# Side-chain changes in a minibinder against a Complex 1 LYR domain protein

The target is the Complex 1 LYR protein domain-containing protein from Auriculariales.

Target sequence: MHRPLSGIQREALALYRRALRMVRTKPPATRDHFLALVRSHFRTQAHAVSPRNVSAVEYLMRRTQRTLEGWEDDGVRDVGVTPDMTTGRRK

Starting binder sequence: DDDFFEDLDRIFEELIEFLSENGKSPGMAIWALYFMAAYPEEILDFFKKAKKNGKTDEEILEEFFQLIFEEEQ

Predicted structure:
């Protein structure tokens, strides 16, 4: 028997899907920059929070929502990327 | 590009379902989602290679979960 998904788990998936949709709205020439930015955001947040701390995870999701609102602005057409954003370095 | 995102979306849905059946806390599930979102190309490659080797989605997700939590010890 499968347990139902929690509301907060569905919210997290929705944020990721929203981030990917945001990337698709950007000019083709800069989409890779935004994708790197999205990956860097999720990487930074994953390393900043213990999976055992539910309150911190909920706060992290609100931070992601605010960040996405900024990126979704039609006036934001490109972003700067750094080597840290594009490398597959693990911590 | 559309295939890339659709493959990621399917894997994320499978991860959510797996964690719902086996997950200990909502925090672990969300953290795992953030980690997968951090390394999407690596995750896709990991899943594609494992499926070619005949592993089930459940086996792949269990191996993935062990890998991401092993580094906390």
């Amino acid at each position: 028997m499968h347990r139902p998904l929690s509301g907060i788990q569905r919210e997290a998936l929705a944020l990721y899907r929203r981030a990917l949709r945001m990337v698709r709205t950007k000019p083709p020439a800069t989409r890779d920059h935004f994708l790197a930015l999205v990956r860097s955001h999720f990487r930074t947040q994953a390393h900043a929070v213990s999976p055992r701390n539910v309150s911190a995870v909920e706060y992290l999701m609100r931070r992601t929502q605010r960040t996405l609102e900024g990126w979704e602005d039609d006036g934001v057409r490109d972003v700067g990327v750094t080597p840290d954003m594009t490398t597959g370095r693990r911590k | 590009d559309d295939d890339f995102f659709e493959d990621l979306d399917r894997i994320f849905e499978e991860l959510i379902e797996f964690l719902s059946e086996n997950g200990k806390s909502p925090g672990m599930a969300i953290w795992a989602l953030y980690f997968m979102a951090a390394y999407p190309e690596e995750i896709l490659d990991f899943f594609k290679k494992a499926k070619k080797n005949g592993k089930t989605d459940e086996e792949i997700l269990e191996e993935f979960f062990q890998l991401i939590f092993e580094e906390e010890q």

All structures and binding outcomes here are computed predictions of the interface, untested by experiment.

## 1. E41A and E72D

Together, E41A and E72D leave the binder's predicted hold on the target looser than at the start. Binder E41, in helix 3, originally forms a salt bridge with target R39, while binder E72, in the C-terminal loop, lies against target P51 and pairs with R52. Alanine removes a charge and aspartate shortens a side chain, but the variant cannot be placed reliably on the target, and neither change can be blamed alone. The starting sequence remains the working design.

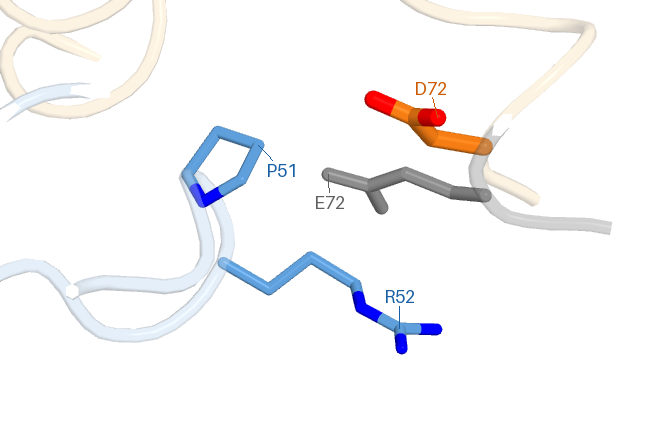
E72D is shown beside target P51 and R52, with the old side chain gray, the new one orange and target residues blue. These views use one predicted model apiece and draw its polar contacts as dashes; the text goes by what most predictions agree on, which may be fewer bonds.

## 2. D9W

The D9W variant is predicted to bind about as well as the working design. In binder helix 1, D9 forms a salt bridge with target R17, whereas tryptophan spreads across target L13, Y16 and R17. Binder E13 also loses its bridge to that arginine. Added nonpolar contact may offset the lost charge pairing, and the change is not kept.

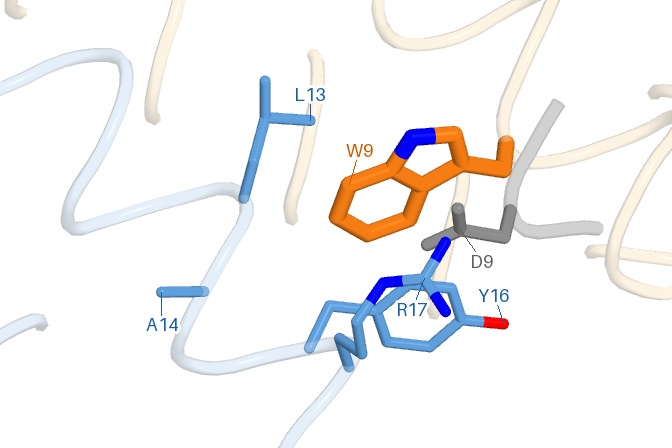
D9W is shown with target L13, A14, Y16 and R17.

## 3. D9E and G27Y

Following D9E and G27Y, the target is expected to be bound better than by the working design. G27, in binder helix 2, only grazes the target, while tyrosine rests against target V54, V57 and E58 and hydrogen bonds to E58. Binder E9 lies against target R17 and L20 without the former salt bridge. The ring plausibly covers nonpolar surface that glycine leaves open, although this variant does not separate the two changes. Both enter the working design.

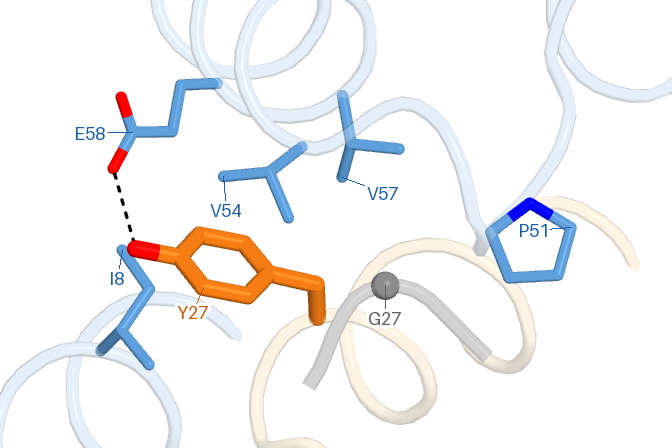
G27Y is shown with target I8, P51, V54, V57 and E58.

## 4. D2E

For the D2E variant, modelled binding is on par with that of the working design. Either acid in the binder's N-terminal loop forms a salt bridge with target R24, which suggests that the loop accommodates the extra length. The binder retains D2.

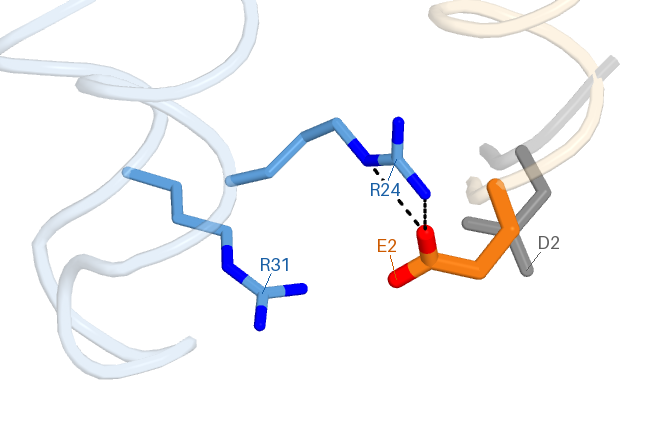
D2E is shown with target R24 and R31.

## 5. L33W and E72M

When L33W and E72M are made, predicted binding goes down. Binder L33, in helix 2, touches target Y16, while tryptophan also reaches A12, L15 and F42. Binder M72 meets target H47, giving up the glutamate's hydrogen bond to S50 and contact with P51. The indole may crowd the interface despite its wider reach, but its effect is not isolated from the loop change. Both are dropped.

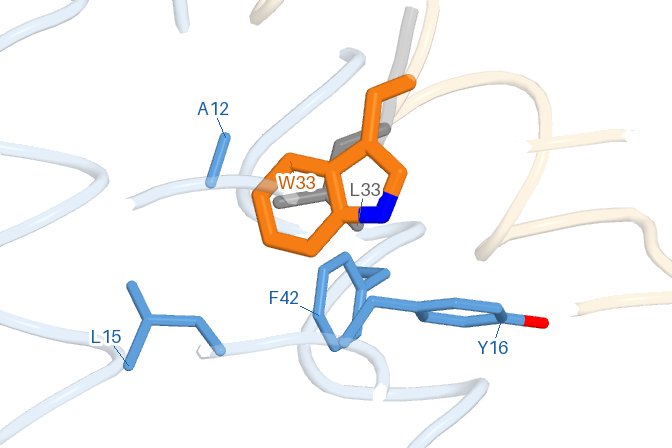
L33W is shown with target A12, L15, Y16 and F42.

## 6. E9V and A38W

E9V with A38W leaves the computed hold on the target far looser. In the working design, binder E9 lies against target R17 and L20. Binder A38, at the end of helix 2, sits against target F42 and R43, with a backbone hydrogen bond to R43. The variant gives no dependable bound arrangement, so its contacts cannot show whether the shorter valine or the much larger tryptophan is responsible. Neither is carried forward.

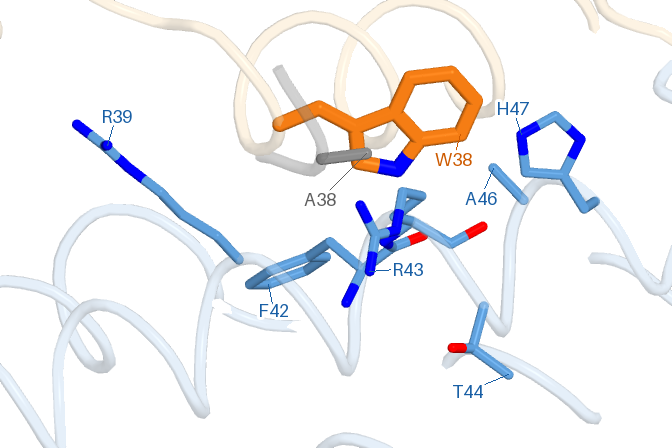
A38W is shown with target R39, F42, R43, T44, A46 and H47.

## 7. I30M and F69Y

The variant with I30M and F69Y is predicted to bind worse. Binder I30, in helix 2, nestles among target I8, V57 and M61, whereas binder F69, in helix 4, only brushes target R52. A branched isoleucine may fit that hydrophobic patch better than a flexible methionine. This remains tentative, because the changes are paired and the variant's position on the target is uncertain. Both are discarded.

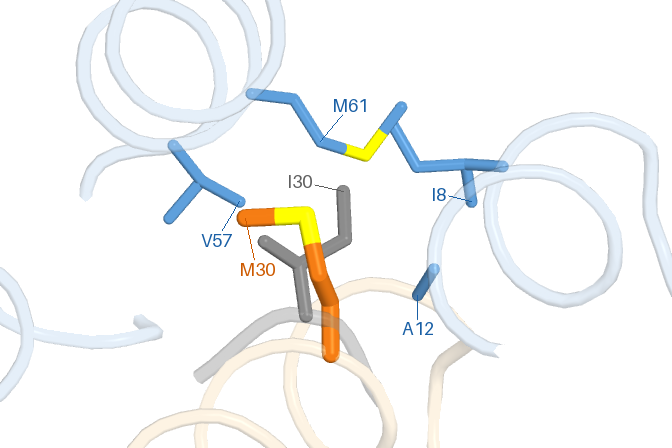
I30M is shown with target I8, A12, V57 and M61.

## 8. I16F

After I16F, the target is expected to be bound about as well as before. Isoleucine and phenylalanine at this position in binder helix 1 both contact target L5 and Q9, so the site appears to have room for a ring. Elsewhere, binder E9 gains a salt bridge with target R17, while binder F4 and F5 lose contacts. I16 stays in the working design.

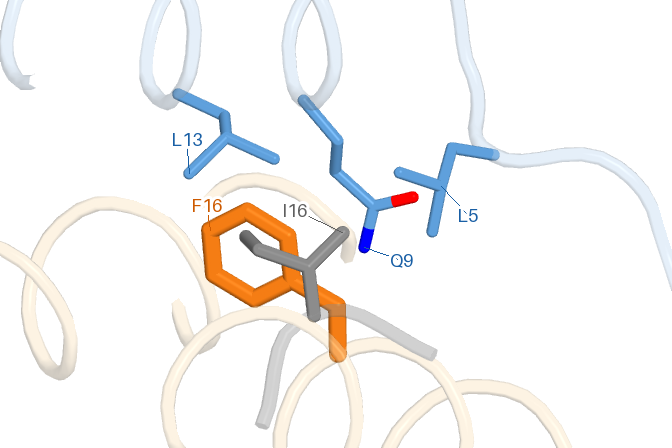
I16F is shown with target L5, Q9 and L13.

## 9. A38W

For A38W alone, predicted binding is far weaker than that of the working design. The binder's alanine fits closely against target F42 and R43, and with tryptophan no reliable complex emerges. This change is therefore enough to produce a loss like that of variant 6, without E9V. The likely reason is that helix 2 approaches the target too closely here to admit a large ring. The alanine is retained.

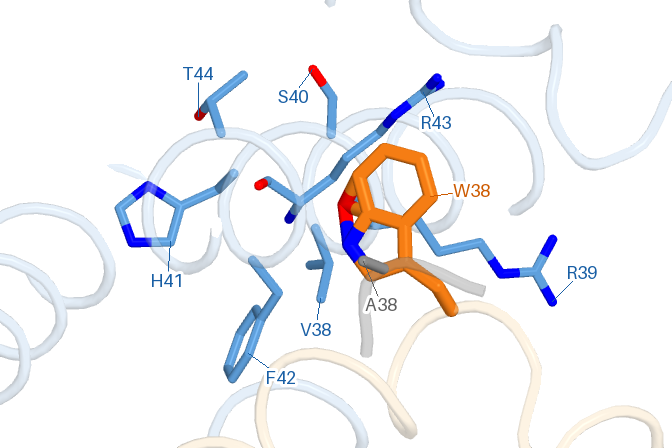
A38W is shown with the target stretch from V38 to T44, including F42 and R43.

## 10. I16F and Y27S

When I16F and Y27S are made, computed binding stays about level. Binder F16 contacts target L5, Q9 and L13. Binder S27 loses the tyrosine's hydrogen bond to target E58, but still touches V54 and V57 and bonds to the backbone of P51. Binder W31 also gains a hydrogen bond to the backbone of target A46. Since I16F alone is neutral, the ring at position 27 appears replaceable by a small polar side chain. Neither change is adopted.

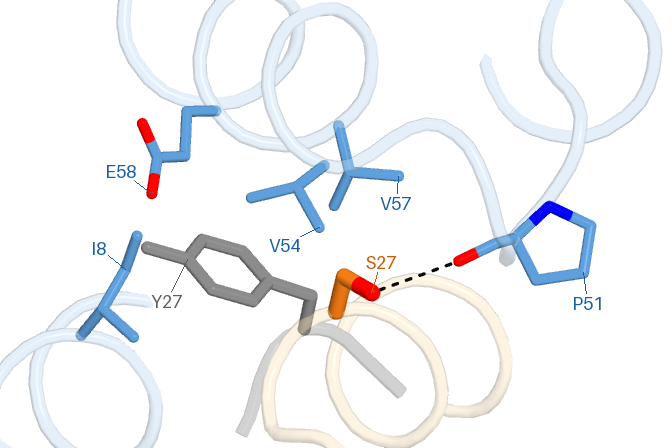
Y27S is shown with target I8, P51, V54, V57 and E58.

## 11. E72Q

E72Q leaves the predicted hold on the target much as it was. Glutamine in the binder's terminal loop keeps the contact with target P51 but not the hydrogen bond to S50. Neither that bond nor the negative charge seems to contribute much, and the working design is unchanged.

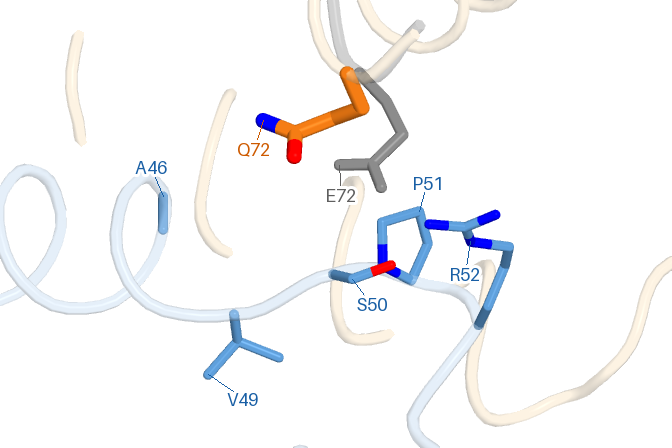
E72Q is shown with target A46, V49, S50, P51 and R52.

## 12. E72F

The E72F variant is modelled to bind about as well as the working design. Phenylalanine also rests on target P51 and cannot hydrogen bond to S50 through its side chain. Aromatic rings often stack well on proline, but no net benefit appears here, and the change is set aside.

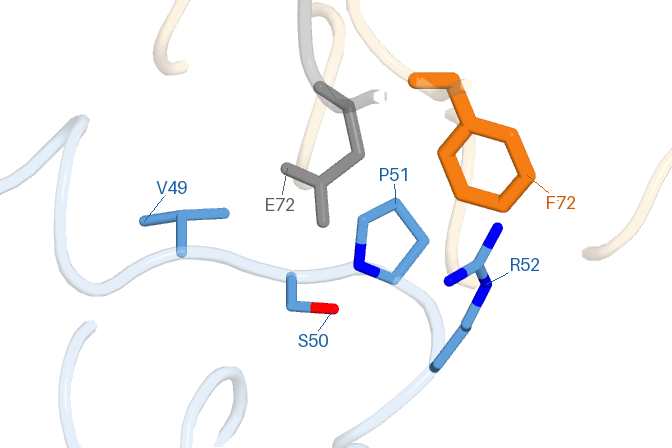
E72F is shown with target V49, S50, P51 and R52.

## 13. E41D

Following E41D, the target is expected to be bound about as well as by the working design. The shorter acid in binder helix 3 hardly reaches target R39, and the salt bridge is lost. That bridge thus seems dispensable here, making its loss alone a doubtful explanation for variant 1. The binder keeps E41.

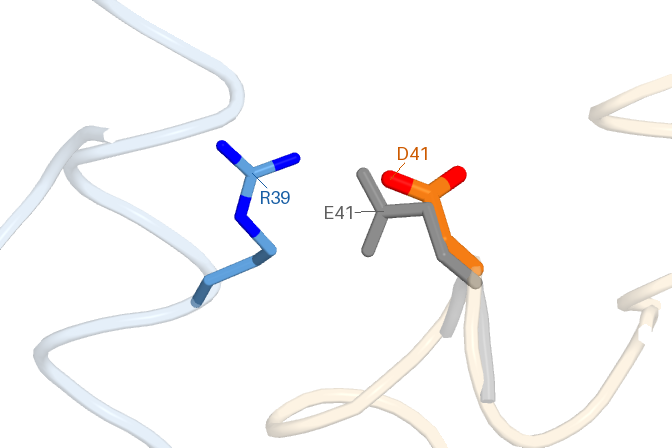
E41D is shown with target R39.

## 14. E21L and E42Q

For the variant with E21L and E42Q, computed binding matches that of the working design. Binder E21, in helix 1, skims target H2 and R3. Leucine settles against R3, and neighbouring binder S20 gains a backbone hydrogen bond to the same residue. Binder position 42, in helix 3, makes no lasting target contact in either form. The new contacts may count for little because they involve a terminal loop of the target, and neither change is kept.

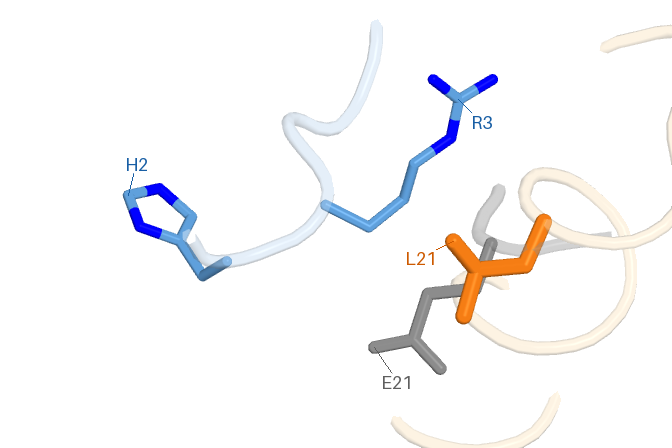
E21L is shown with target H2 and R3.

## 15. E17I

When E17I is made, predicted binding stays put. Glutamate and isoleucine at this site in binder helix 1 both make only glancing contact with target H2 and L5. The position seems too peripheral for the swap to matter, and the binder retains E17.

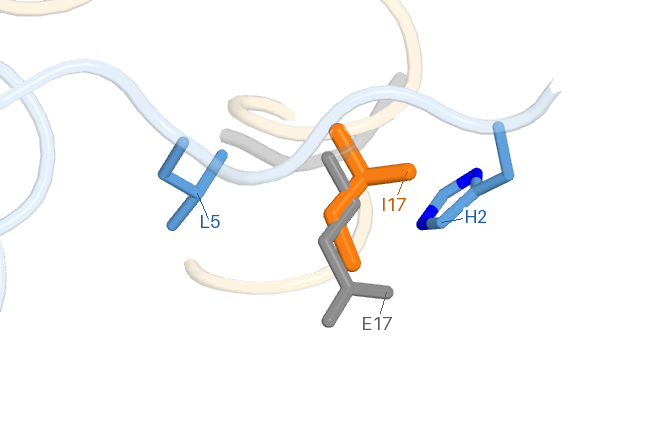
E17I is shown with target H2 and L5.

## 16. E72I

E72I leaves the modelled grip on the target essentially unchanged. Like glutamine and phenylalanine, isoleucine keeps contact with target P51 and loses the bond to S50. This tolerance points toward L33W as the likelier cause of the decline in variant 5, although methionine is not tested alone. The change is not carried forward.

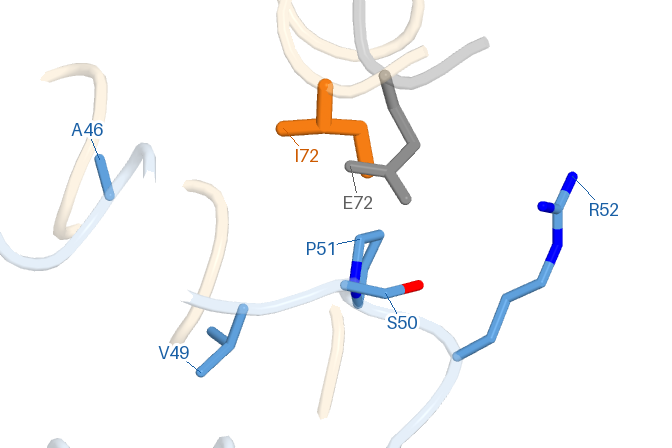
E72I is shown with target A46, V49, S50, P51 and R52.

## 17. Y34F

The Y34F variant is predicted to bind the target better. Binder Y34, in helix 2, sits among target F42, Q45, A46 and L60, and hydrogen bonds to T64 and the L60 backbone. Phenylalanine gives up those bonds and contacts target F42, Q45, L60, M61 and T64. The pocket is largely nonpolar, so the hydroxyl's bonds may not repay the cost of removing it from water. Y34F joins the working design.

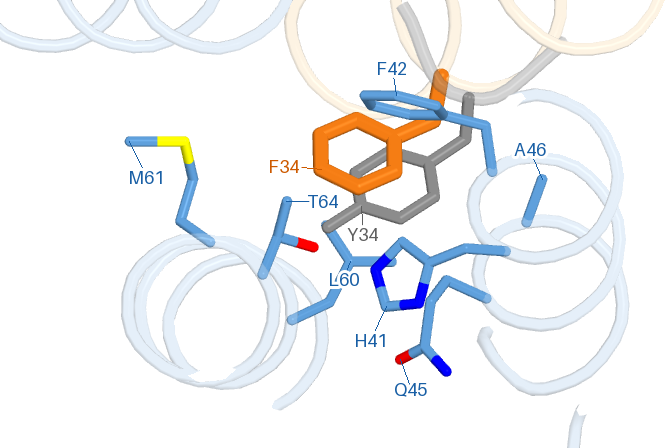
Y34F is shown with target H41, F42, Q45, A46, L60, M61 and T64.

## 18. E13I

After E13I, the target is expected to be bound better than by the working design. Binder E13, in helix 1, pairs with target R17 in the starting design, but by this stage neither glutamate nor isoleucine makes a persistent target contact. The contacts do not explain the gain. E13I is carried forward.

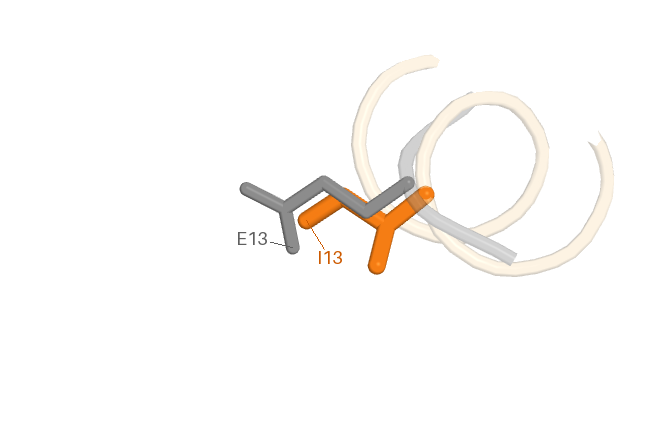
E13I is shown with no target residue near enough to be drawn.

## 19. P40A

For the P40A variant, predicted binding is far weaker than that of the working design. Binder P40 begins helix 3 and leans on target R39, a contact that alanine does not maintain. More distant contacts also disappear, those of binder F12 and P26 with target Q9 and of binder Y27 with target I8. The rigid proline may therefore set the turn after helix 2 and help seat the whole binder. It is retained.

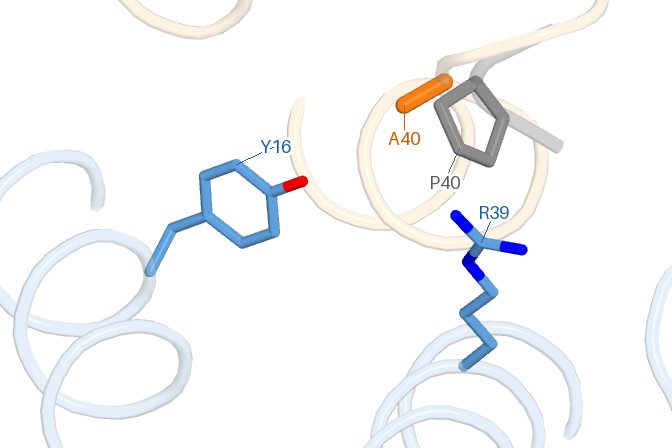
P40A is shown with target Y16 and R39.

## Final design

The best design is variant 18, which carries D9E, E13I, G27Y and Y34F. It is predicted to bind far better than the starting design, and its interface is modelled with confidence.

Final binder sequence: DDDFFEDLERIFIELIEFLSENGKSPYMAIWALFFMAAYPEEILDFFKKAKKNGKTDEEILEEFFQLIFEEEQ

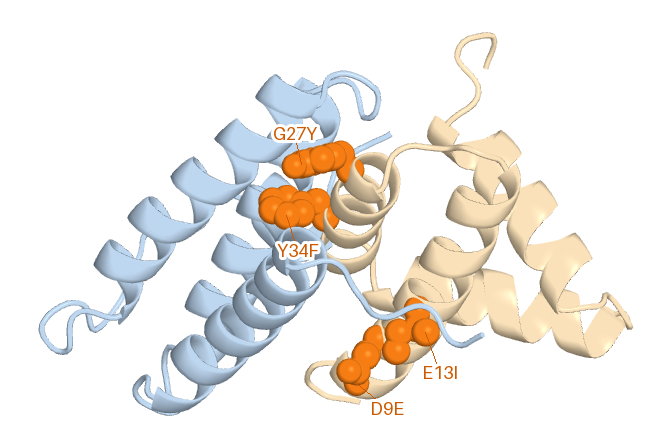
The final complex is shown with the target pale blue, the binder pale orange and the side chains that differ from the start as orange spheres.

## What the predictions favor

The predictions favor a largely hydrophobic helix 2 at the centre of the interface. Binder position 34 does better with phenylalanine than tyrosine against target F42, L60 and M61. Binder I30 occupies the patch around target I8, V57 and M61, and binder W31, never varied, bonds to the backbone of target A46 and V49. At binder position 27, tyrosine and serine both serve, each touching target V54 and V57 and making a hydrogen bond.

In helix 1, binder F5, F12 and I16 cover the target from L5 to L20, and isoleucine is favored over glutamate at position 13 for reasons the contacts leave open. The edges are more permissive, with single changes at binder positions 2, 17, 41 and 72 making little predicted difference.

The clearest requirements lie where helix 2 turns into helix 3: a small residue at binder position 38 against target F42 and R43, and proline at 40 against target R39. The predictions argue strongly against tryptophan at 38 or alanine at 40 and, on the weaker evidence of paired changes, against tryptophan at 33, methionine at 30, or E41A combined with E72D.